Side-chain swaps in a nanobody against a Marinobacter DUF2384 protein

The nanobody covers a mostly helical surface of a DUF2384 domain-containing protein from Marinobacter, where exposed glycines and hydrophobic side chains lie among charged residues. Every structure and every verdict on binding here comes from computation, with nothing measured.

Target sequence: MSNEKPEHSDPGAIQGHIALKGFFGICSEWDCSEEEIRLLLGGVSKRTLDDYLKLPHLMLSPEMLERISYILGIYKSLRAMYPNDERASRRMRLSTSEPPFSGLSAIEFMTSGSIQHLKQTRRYFESKKVSA

Starting nanobody: QVQLVESGGGLVQAGGTLKLSCAASGSIRNILEMAWYRQAPGKQRELVASILLFGALIYADSVKGRFTISKDNAENTLYLRMNSLKPEDTAVYYCKAEKFRLLTFTDYWGQGTQVTVSS

Modelled complex:
């Protein structure tokens, strides 16, 4: 196993950096607060979030990459459904009666639970894209 | 479209202070980073300082403790206060904004402002 210092061109570090940039861009488009972002990442500390924002060559855990993957999938489904970014962003904050949200918005649901809530949210929007 | 207009450059004696401004206008939603870069004659453009989401800051090692980056969100204006200036700080200073849209990142640049530090 390679336990040497990661280099700039390390594929895992490059994937982590790219994934984080995309995630932050999506969260900015959704007008997420710092607290909401930390919760979407699994309740990371303010210091960890600061590191994620600043450091270009982070290796992310498989769980973290999975969380980001769900957010990317949700974003892609939303933008397929709503070409206008303001409408897509408003949809994420809209109180939704259908399961799994049961009266919460997608953002509220994703920030109130585990990684499974992200997965369920991705499934929901993926199904809505198909049935639209 | 993001428009960036720098000002505040000029000639200053070593040890002096300057404050640069960068006014941003246009379609300024979803800007993830604003930064100052500089380019001395015959050298590559280099990062000086940047502001990221939620006020996270980056400084080049060569300017830490001497330069302060800040942003006025109400005026959409980025600042660079440069203290204890050295001849090595002589360069054209550029403002940059990085905007996110549809999983794409676009860089916008100002025209630059000259800073000259005399010995």
């Amino acid at each position: 196993m390679s336990n040497e210092k990661p280099e700039h061109s390390d594929p895992g570090a490059i994937q982590g950096h790219i994934a984080l940039k995309g995630f932050f861009g999506i969260c900015s488009e959704w007008d997420c607060s710092e607290e909401e972002i930390r919760l979407l990442l699994g309740g990371v500390s303010k210091r960890t979030l600061d590191d994620y924002l600043k450091l270009p060559h982070l290796m992310l855990s498989p769980e973290m990459l999975e969380r980001i993957s769900y957010i990317l999938g949700i974003y892609k489904s939303l933008r397929a459904m709503y070409p206008n970014d303001e409408r897509a962003s408003r949809r994420m904050r809209l109180s939704t009666s259908e399961p799994p949200f049961s009266g919460l918005s997608a953002i509220e649901f994703m920030t109130s639970g585990s990684i499974q809530h992200l997965k369920q949210t991705r499934r929901y929007f993926e199904s809505k894209k198909v049935s639209a | 479209q993001v428009q960036l207009v720098e000002s505040g450059g000029g000639l200053v004696q070593a040890g002096g202070t300057l404050k640069l401004s960068c006014a941003a206008s246009g379609s300024i939603r979803n800007i993830l980073e604003m930064a100052w870069y500089r380019q001395a004659p015959g050298k590559q453009r280099e990062l000086v300082a940047s502001i990221l989401l939620f006020g996270a800051l980056i400084y080049a090692d060569s300017v830490k403790g001497r330069f302060t980056i800040s942003k006025d969100n109400a005026e959409n204006t980025l600042y660079l206060r440069m203290n204890s200036l050295k001849p090595e700080d002589t360069a054209v200073y550029y403002c940059k904004a990085e905007k996110f849209r549809l999983l794409t990142f676009t860089d916008y640049w100002g025209q630059g402002t000259q800073v000259t530090v005399s010995s």

Numbering runs sequentially along each chain and follows no antibody scheme. Each variant is built on the best design so far.

Variant 1 puts tryptophan in place of Leu52 and tyrosine in place of Leu57, both in the binder's CDR2 loop. Leu52 rests against target Lys54, and Leu57 hydrogen-bonds to it through the backbone. The swaps leave a much weaker predicted binder. No reliable pose emerges, so contacts cannot explain the loss, though the larger rings may crowd this edge.

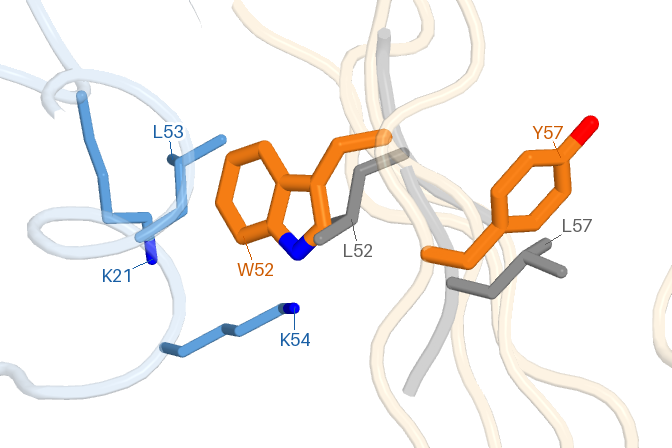
Tryptophan and tyrosine replace Leu52 and Leu57 near target Leu53 and Lys54, with old side chains gray, new ones orange and target residues blue. Only one of the repeated predictions is pictured each time, with dashes for its possible hydrogen bonds; some don't hold up in repeat predictions, and the text doesn't count them.

Variant 2 has valine in place of Ile58, which touches target Lys54, and glutamine in place of CDR3's Phe105, which lies against target Lys21. The prediction: probably a better binder, and both swaps carry forward. Val58 keeps its contact, Gln105 only grazes Lys21, and binder Phe100 gains target Lys21 and Gly22. CDR3 may settle differently, but neither swap can be credited alone.

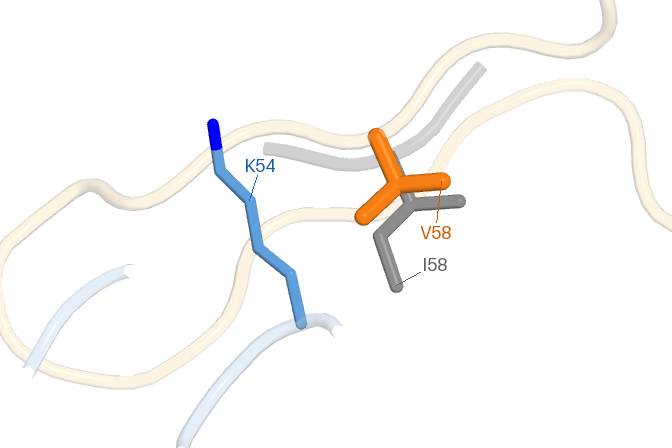
Valine replaces Ile58 beside target Lys54.

Variant 3 brings tyrosine in place of Leu52, now just brushing target Leu53, and phenylalanine in place of the binder's own Leu53, which contacts target Phe24 and Leu53. Relative to the best design so far, the predicted interaction is weaker. Tyr52 meets target Leu53, while Phe53 reaches target Cys27, Ser28 and Ile37. Binder Asn30 loses its hydrogen bond to Ser28 and binder Arg29 changes salt-bridge partner, which may outweigh the new packing.

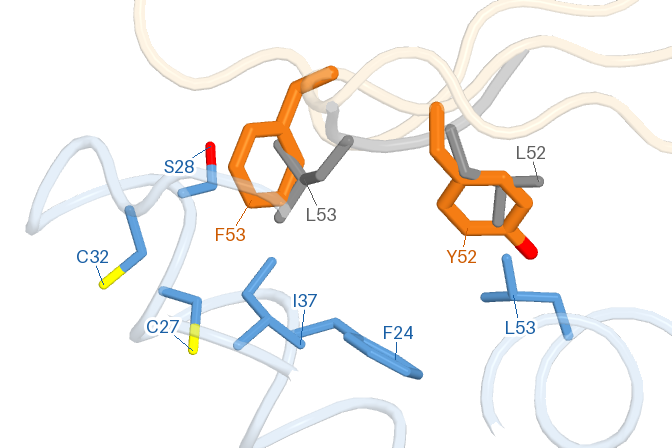
Tyrosine and phenylalanine replace binder Leu52 and Leu53 near target Cys27, Ile37 and Leu53, with the old binder laid onto the new pose.

Variant 4 combines the same two swaps with phenylalanine in place of Gln105, which hardly reaches target Lys21. Introduced together, they improve predicted binding, and all three are kept. The CDR2 rings make the same contacts as in variant 3, and Phe105 covers target Lys21 and Gly25. Only position 105 separates these two variants, so its ring makes the difference in this setting, probably by burying the lysine's hydrocarbon stem.

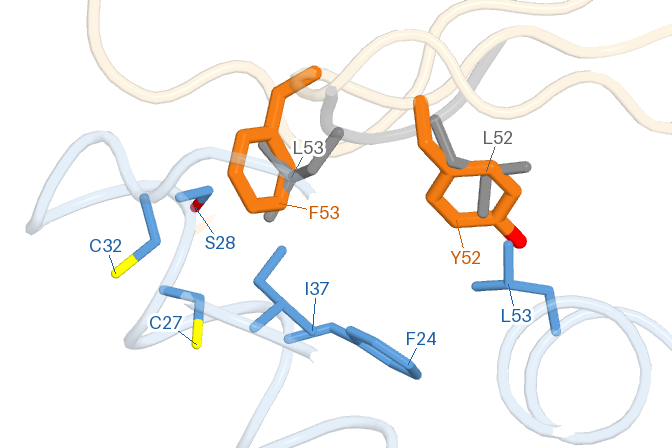
Tyrosine and phenylalanine replace binder Leu52 and Leu53 near target Phe24, Ser28 and Ile37, with the old binder laid onto the new pose.

Variant 5 has isoleucine in place of both Phe53 and Leu103, and glutamate in place of Phe105. The rings hold the contacts just described, and Leu103 touches target Leu72, Tyr75 and Lys76. Following these swaps, the modelled complex is far less stable. It has no dependable pose; removing two rings and putting a charge at a packed site plausibly contribute.

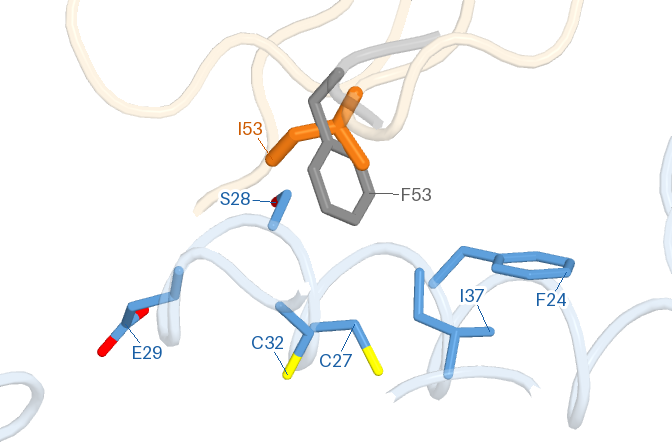
Isoleucine replaces Phe53 near target Cys27, Ser28 and Ile37, with the variant laid onto the earlier pose.

Variant 6 puts methionine in place of CDR1's Leu32, which touches target Phe24 and Ser28, and histidine in place of Phe100, which covers target Gly25, Ile26, Glu29 and Tyr75. This leaves a weaker predicted binder. Met32 keeps the same partners. His100 hydrogen-bonds to Glu29 and the Gly25 backbone but loses Tyr75, suggesting that polar bonds do not repay lost hydrophobic packing here.

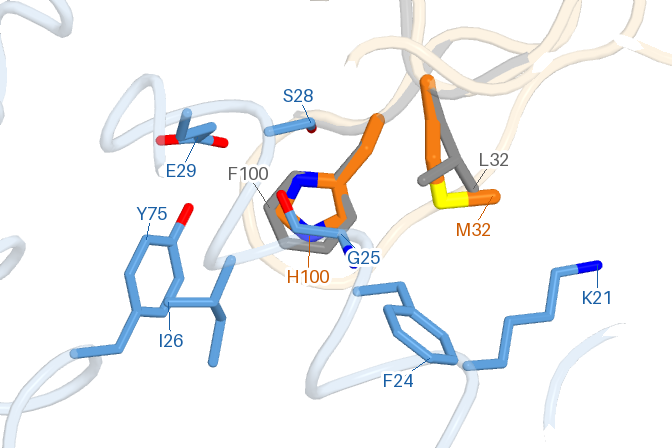
Methionine and histidine replace Leu32 and Phe100 near target Phe24, Gly25, Glu29 and Tyr75.

Variant 7 has isoleucine in place of both Leu32 and Glu98, and alanine in place of Leu102. Leu32 sits as before, Glu98 forms a salt bridge with target Lys21, and Leu102 touches target Arg79 while its backbone bonds to target Tyr75. The prediction: probably a neutral change, and it is not kept. All three positions lose most or all of their contact. Those contacts may be dispensable, or offset as binder Phe53 gains target Phe24 and binder Phe105 gains target Gly22.

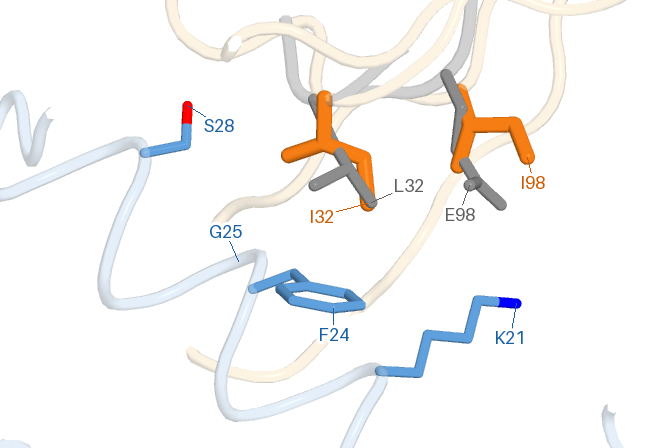
Isoleucines replace Leu32 and Glu98 near target Lys21, Phe24 and Ser28.

Variant 8 brings glycine in place of Asn30, which skims target Ser28, Glu29 and Asp85, and threonine in place of Phe54, which contacts target Phe24, Glu34, Ile37, Leu49 and Leu53. Against the best design so far, the computed interaction is stronger, and both swaps stay. Thr54 retains only target Leu53, but binder Arg29 gains hydrogen bonds to target Ser89 and the Glu29 backbone. Glycine's flexibility may let CDR1 seat that arginine, though the swaps are not tested separately.

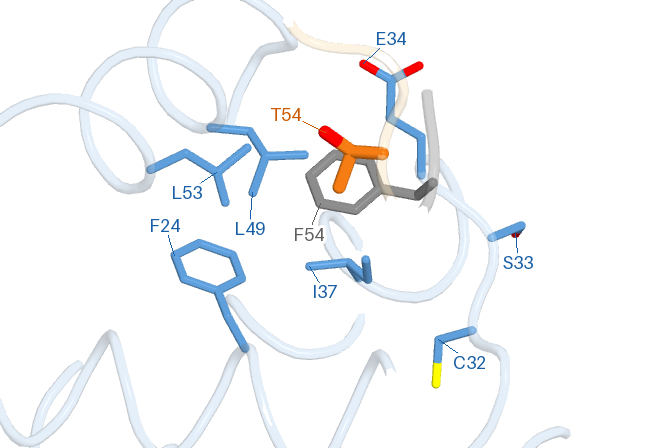
Threonine replaces Phe54 near target Phe24, Ile37 and Leu53.

Variant 9 has lysine in place of Arg29 and histidine in place of both Ile31 and Leu32. Arg29 bonds to target Glu29, Glu86 and Ser89, Ile31's backbone bonds to target Ser28, and Leu32 touches target Phe24. After these swaps, the predicted complex is much less stable. Lys29 pairs with target Asp31 instead, His31 loses steady contact, and His32 stays on Phe24. Lysine probably cannot reproduce arginine's spread of hydrogen bonds.

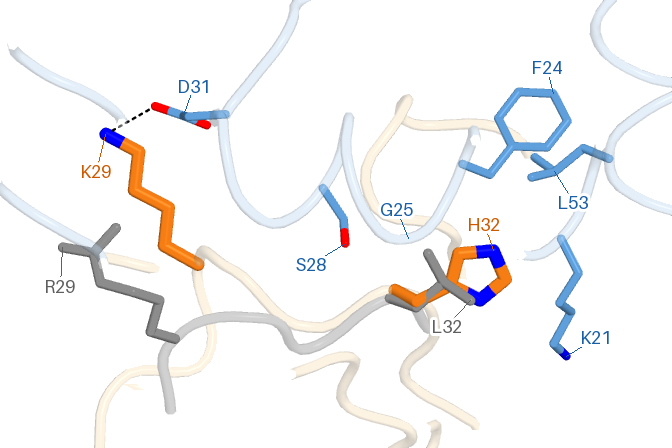
Lysine and histidine replace Arg29 and Leu32 near target Phe24 and Asp31, with the old binder laid onto the new pose.

Variant 10 puts histidine in place of Gly30, which lightly touches target Ser28 and Glu29, and serine in place of Arg101, which pairs with target Asp85 close to target Arg79. The result is a far weaker predicted binder. His30 meets Glu29 and bonds to Asp85, but Ser101 holds no steady contact and binder Arg29 loses its bonds to target Glu29 and Ser89. Either arginine's lost contacts could be responsible.

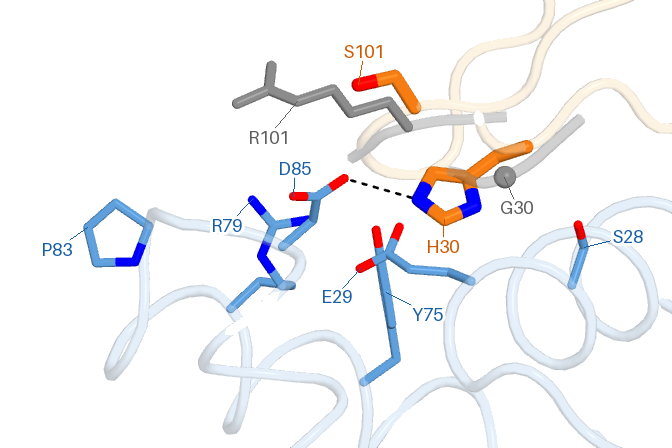
Histidine and serine replace Gly30 and Arg101 near target Glu29, Arg79 and Asp85.

Variant 11 has proline in place of Phe100, which lies on target Gly25, Ile26 and Tyr75, and alanine in place of Leu102, which contacts target Tyr75 and Arg79. The prediction: probably a much worse binder. The pose is too uncertain to read. Since variant 7 tolerates Ala102, suspicion falls on proline, which removes the aromatic ring and constrains the backbone.

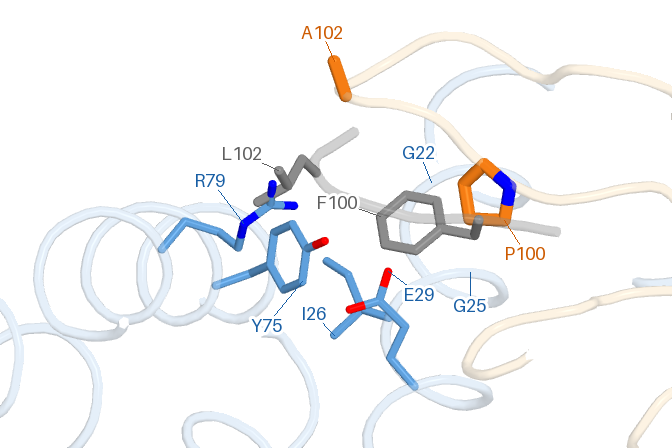
Proline and alanine replace Phe100 and Leu102 near target Gly25, Tyr75 and Arg79.

Variant 12 brings glutamine in place of Arg101, the partner of target Asp85, and proline in place of Thr106, which has no lasting target contact. Compared with the best design so far, the modelled interaction is far weaker. Neither new residue engages the target, and binder Arg29 moves from target Glu86 to Asp85. Losing the charge at 101 is a likely cause, although proline may also distort CDR3.

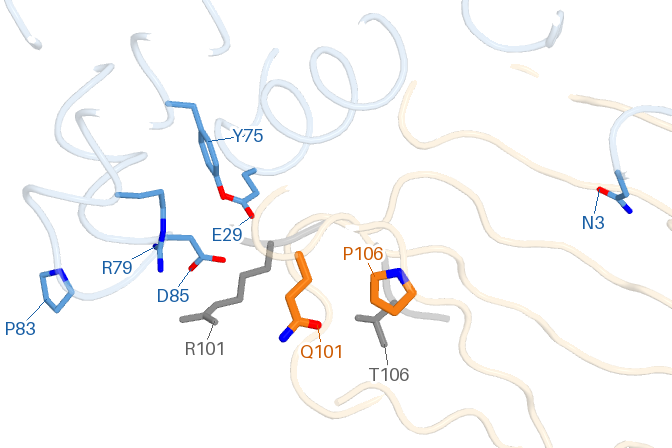
Glutamine and proline replace Arg101 and Thr106, shown with target Arg79 and Asp85.

Variant 13 puts isoleucine in place of Phe100, on target Gly25, Ile26 and Tyr75, and tyrosine in place of Phe105, on target Lys21. In this binder, the pair greatly impairs predicted binding. Tyr105 keeps Lys21, while Ile100 touches only Lys21 and Gly25, and binder Leu102 loses its backbone bond to Tyr75. A branched side chain probably fills this site less well than a flat ring.

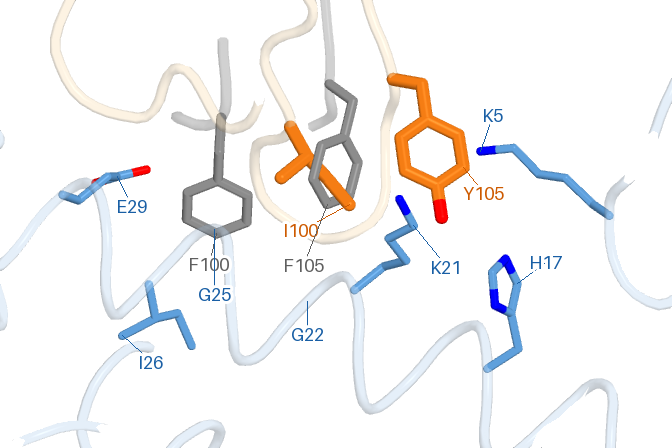
Isoleucine and tyrosine replace Phe100 and Phe105 near target Lys21, Gly25 and Ile26.

Variant 14 has serine in place of Gly30, tyrosine in place of Phe53 and asparagine in place of Phe100. Gly30 and Phe100 sit as before, and Phe53 contacts target Phe24, Cys27, Ser28 and Ile37. Following the swaps, the computed complex is far less stable. Ser30 makes little contact, Tyr53 bonds to the Ser28 backbone, and Asn100 bonds to target Gly25, Ser28 and Glu29. Positions 53 and 100 both lose hydrophobic partners, which again seems a poor trade.

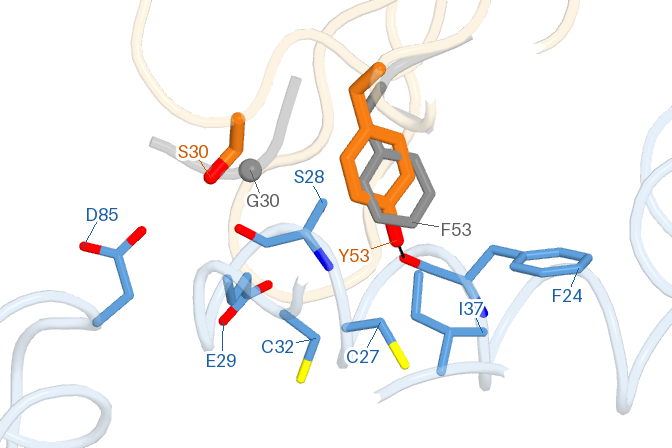
Serine and tyrosine replace Gly30 and Phe53 near target Ser28, Glu29 and Ile37.

Variant 15 puts arginine in place of Gly30, alanine in place of Tyr52 and threonine in place of Leu57. The old residues respectively skim target Ser28 and Glu29, rest on target Leu53, and bond to target Lys54. This leaves a much weaker predicted binder. Arg30 pairs with target Asp31 and takes over the Glu29 contacts of binder Arg29, while Ala52 and Thr57 scarcely reach their partners. Both loops probably contribute to the loss.

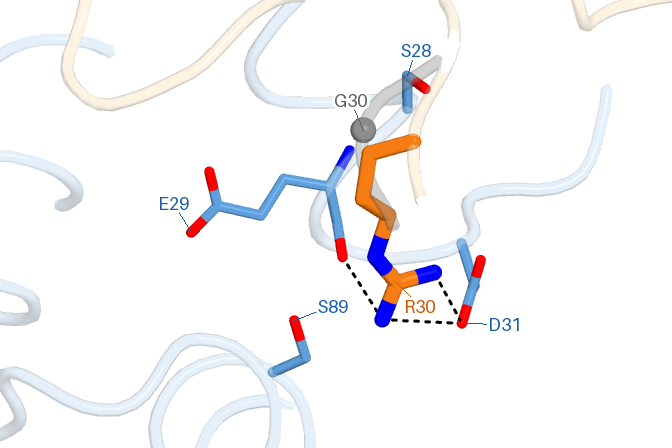
Arginine replaces Gly30 near target Glu29, Asp31 and Ser89.

The best design overall is variant 8, predicted to bind far better than the start, with a confidently modelled interface. It carries Gly30, Tyr52, Phe53, Thr54 and Val58, with Phe105 restored.

Final sequence: QVQLVESGGGLVQAGGTLKLSCAASGSIRGILEMAWYRQAPGKQRELVASIYFTGALVYADSVKGRFTISKDNAENTLYLRMNSLKPEDTAVYYCKAEKFRLLTFTDYWGQGTQVTVSS

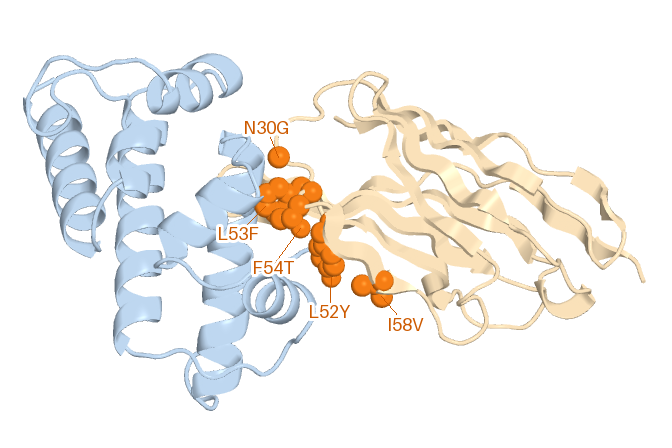
The whole final complex shows the target in pale blue and the binder in pale orange, with side chains that differ from the start as orange spheres.

The predictions favor nonpolar rings around the target helix running from Lys21 to Glu29: binder Phe100 over Gly25 and Ile26, Phe105 against Lys21, and Phe53 by Cys27. They also favor binder Arg29 and Arg101 facing target Glu86 and Asp85, with glycine at 30 apparently leaving Arg29 room. Binder position 54 needs no large ring, and 32, 98 and 102 tolerate one joint change.

The swaps to avoid, each seen only alongside others, are polar or non-aromatic residues at 100, loss of either arginine, a side chain at 30 in the final design, and replacing 52 and 57 together. On this surface, extra hydrogen bonds are not predicted to make up for lost hydrophobic packing.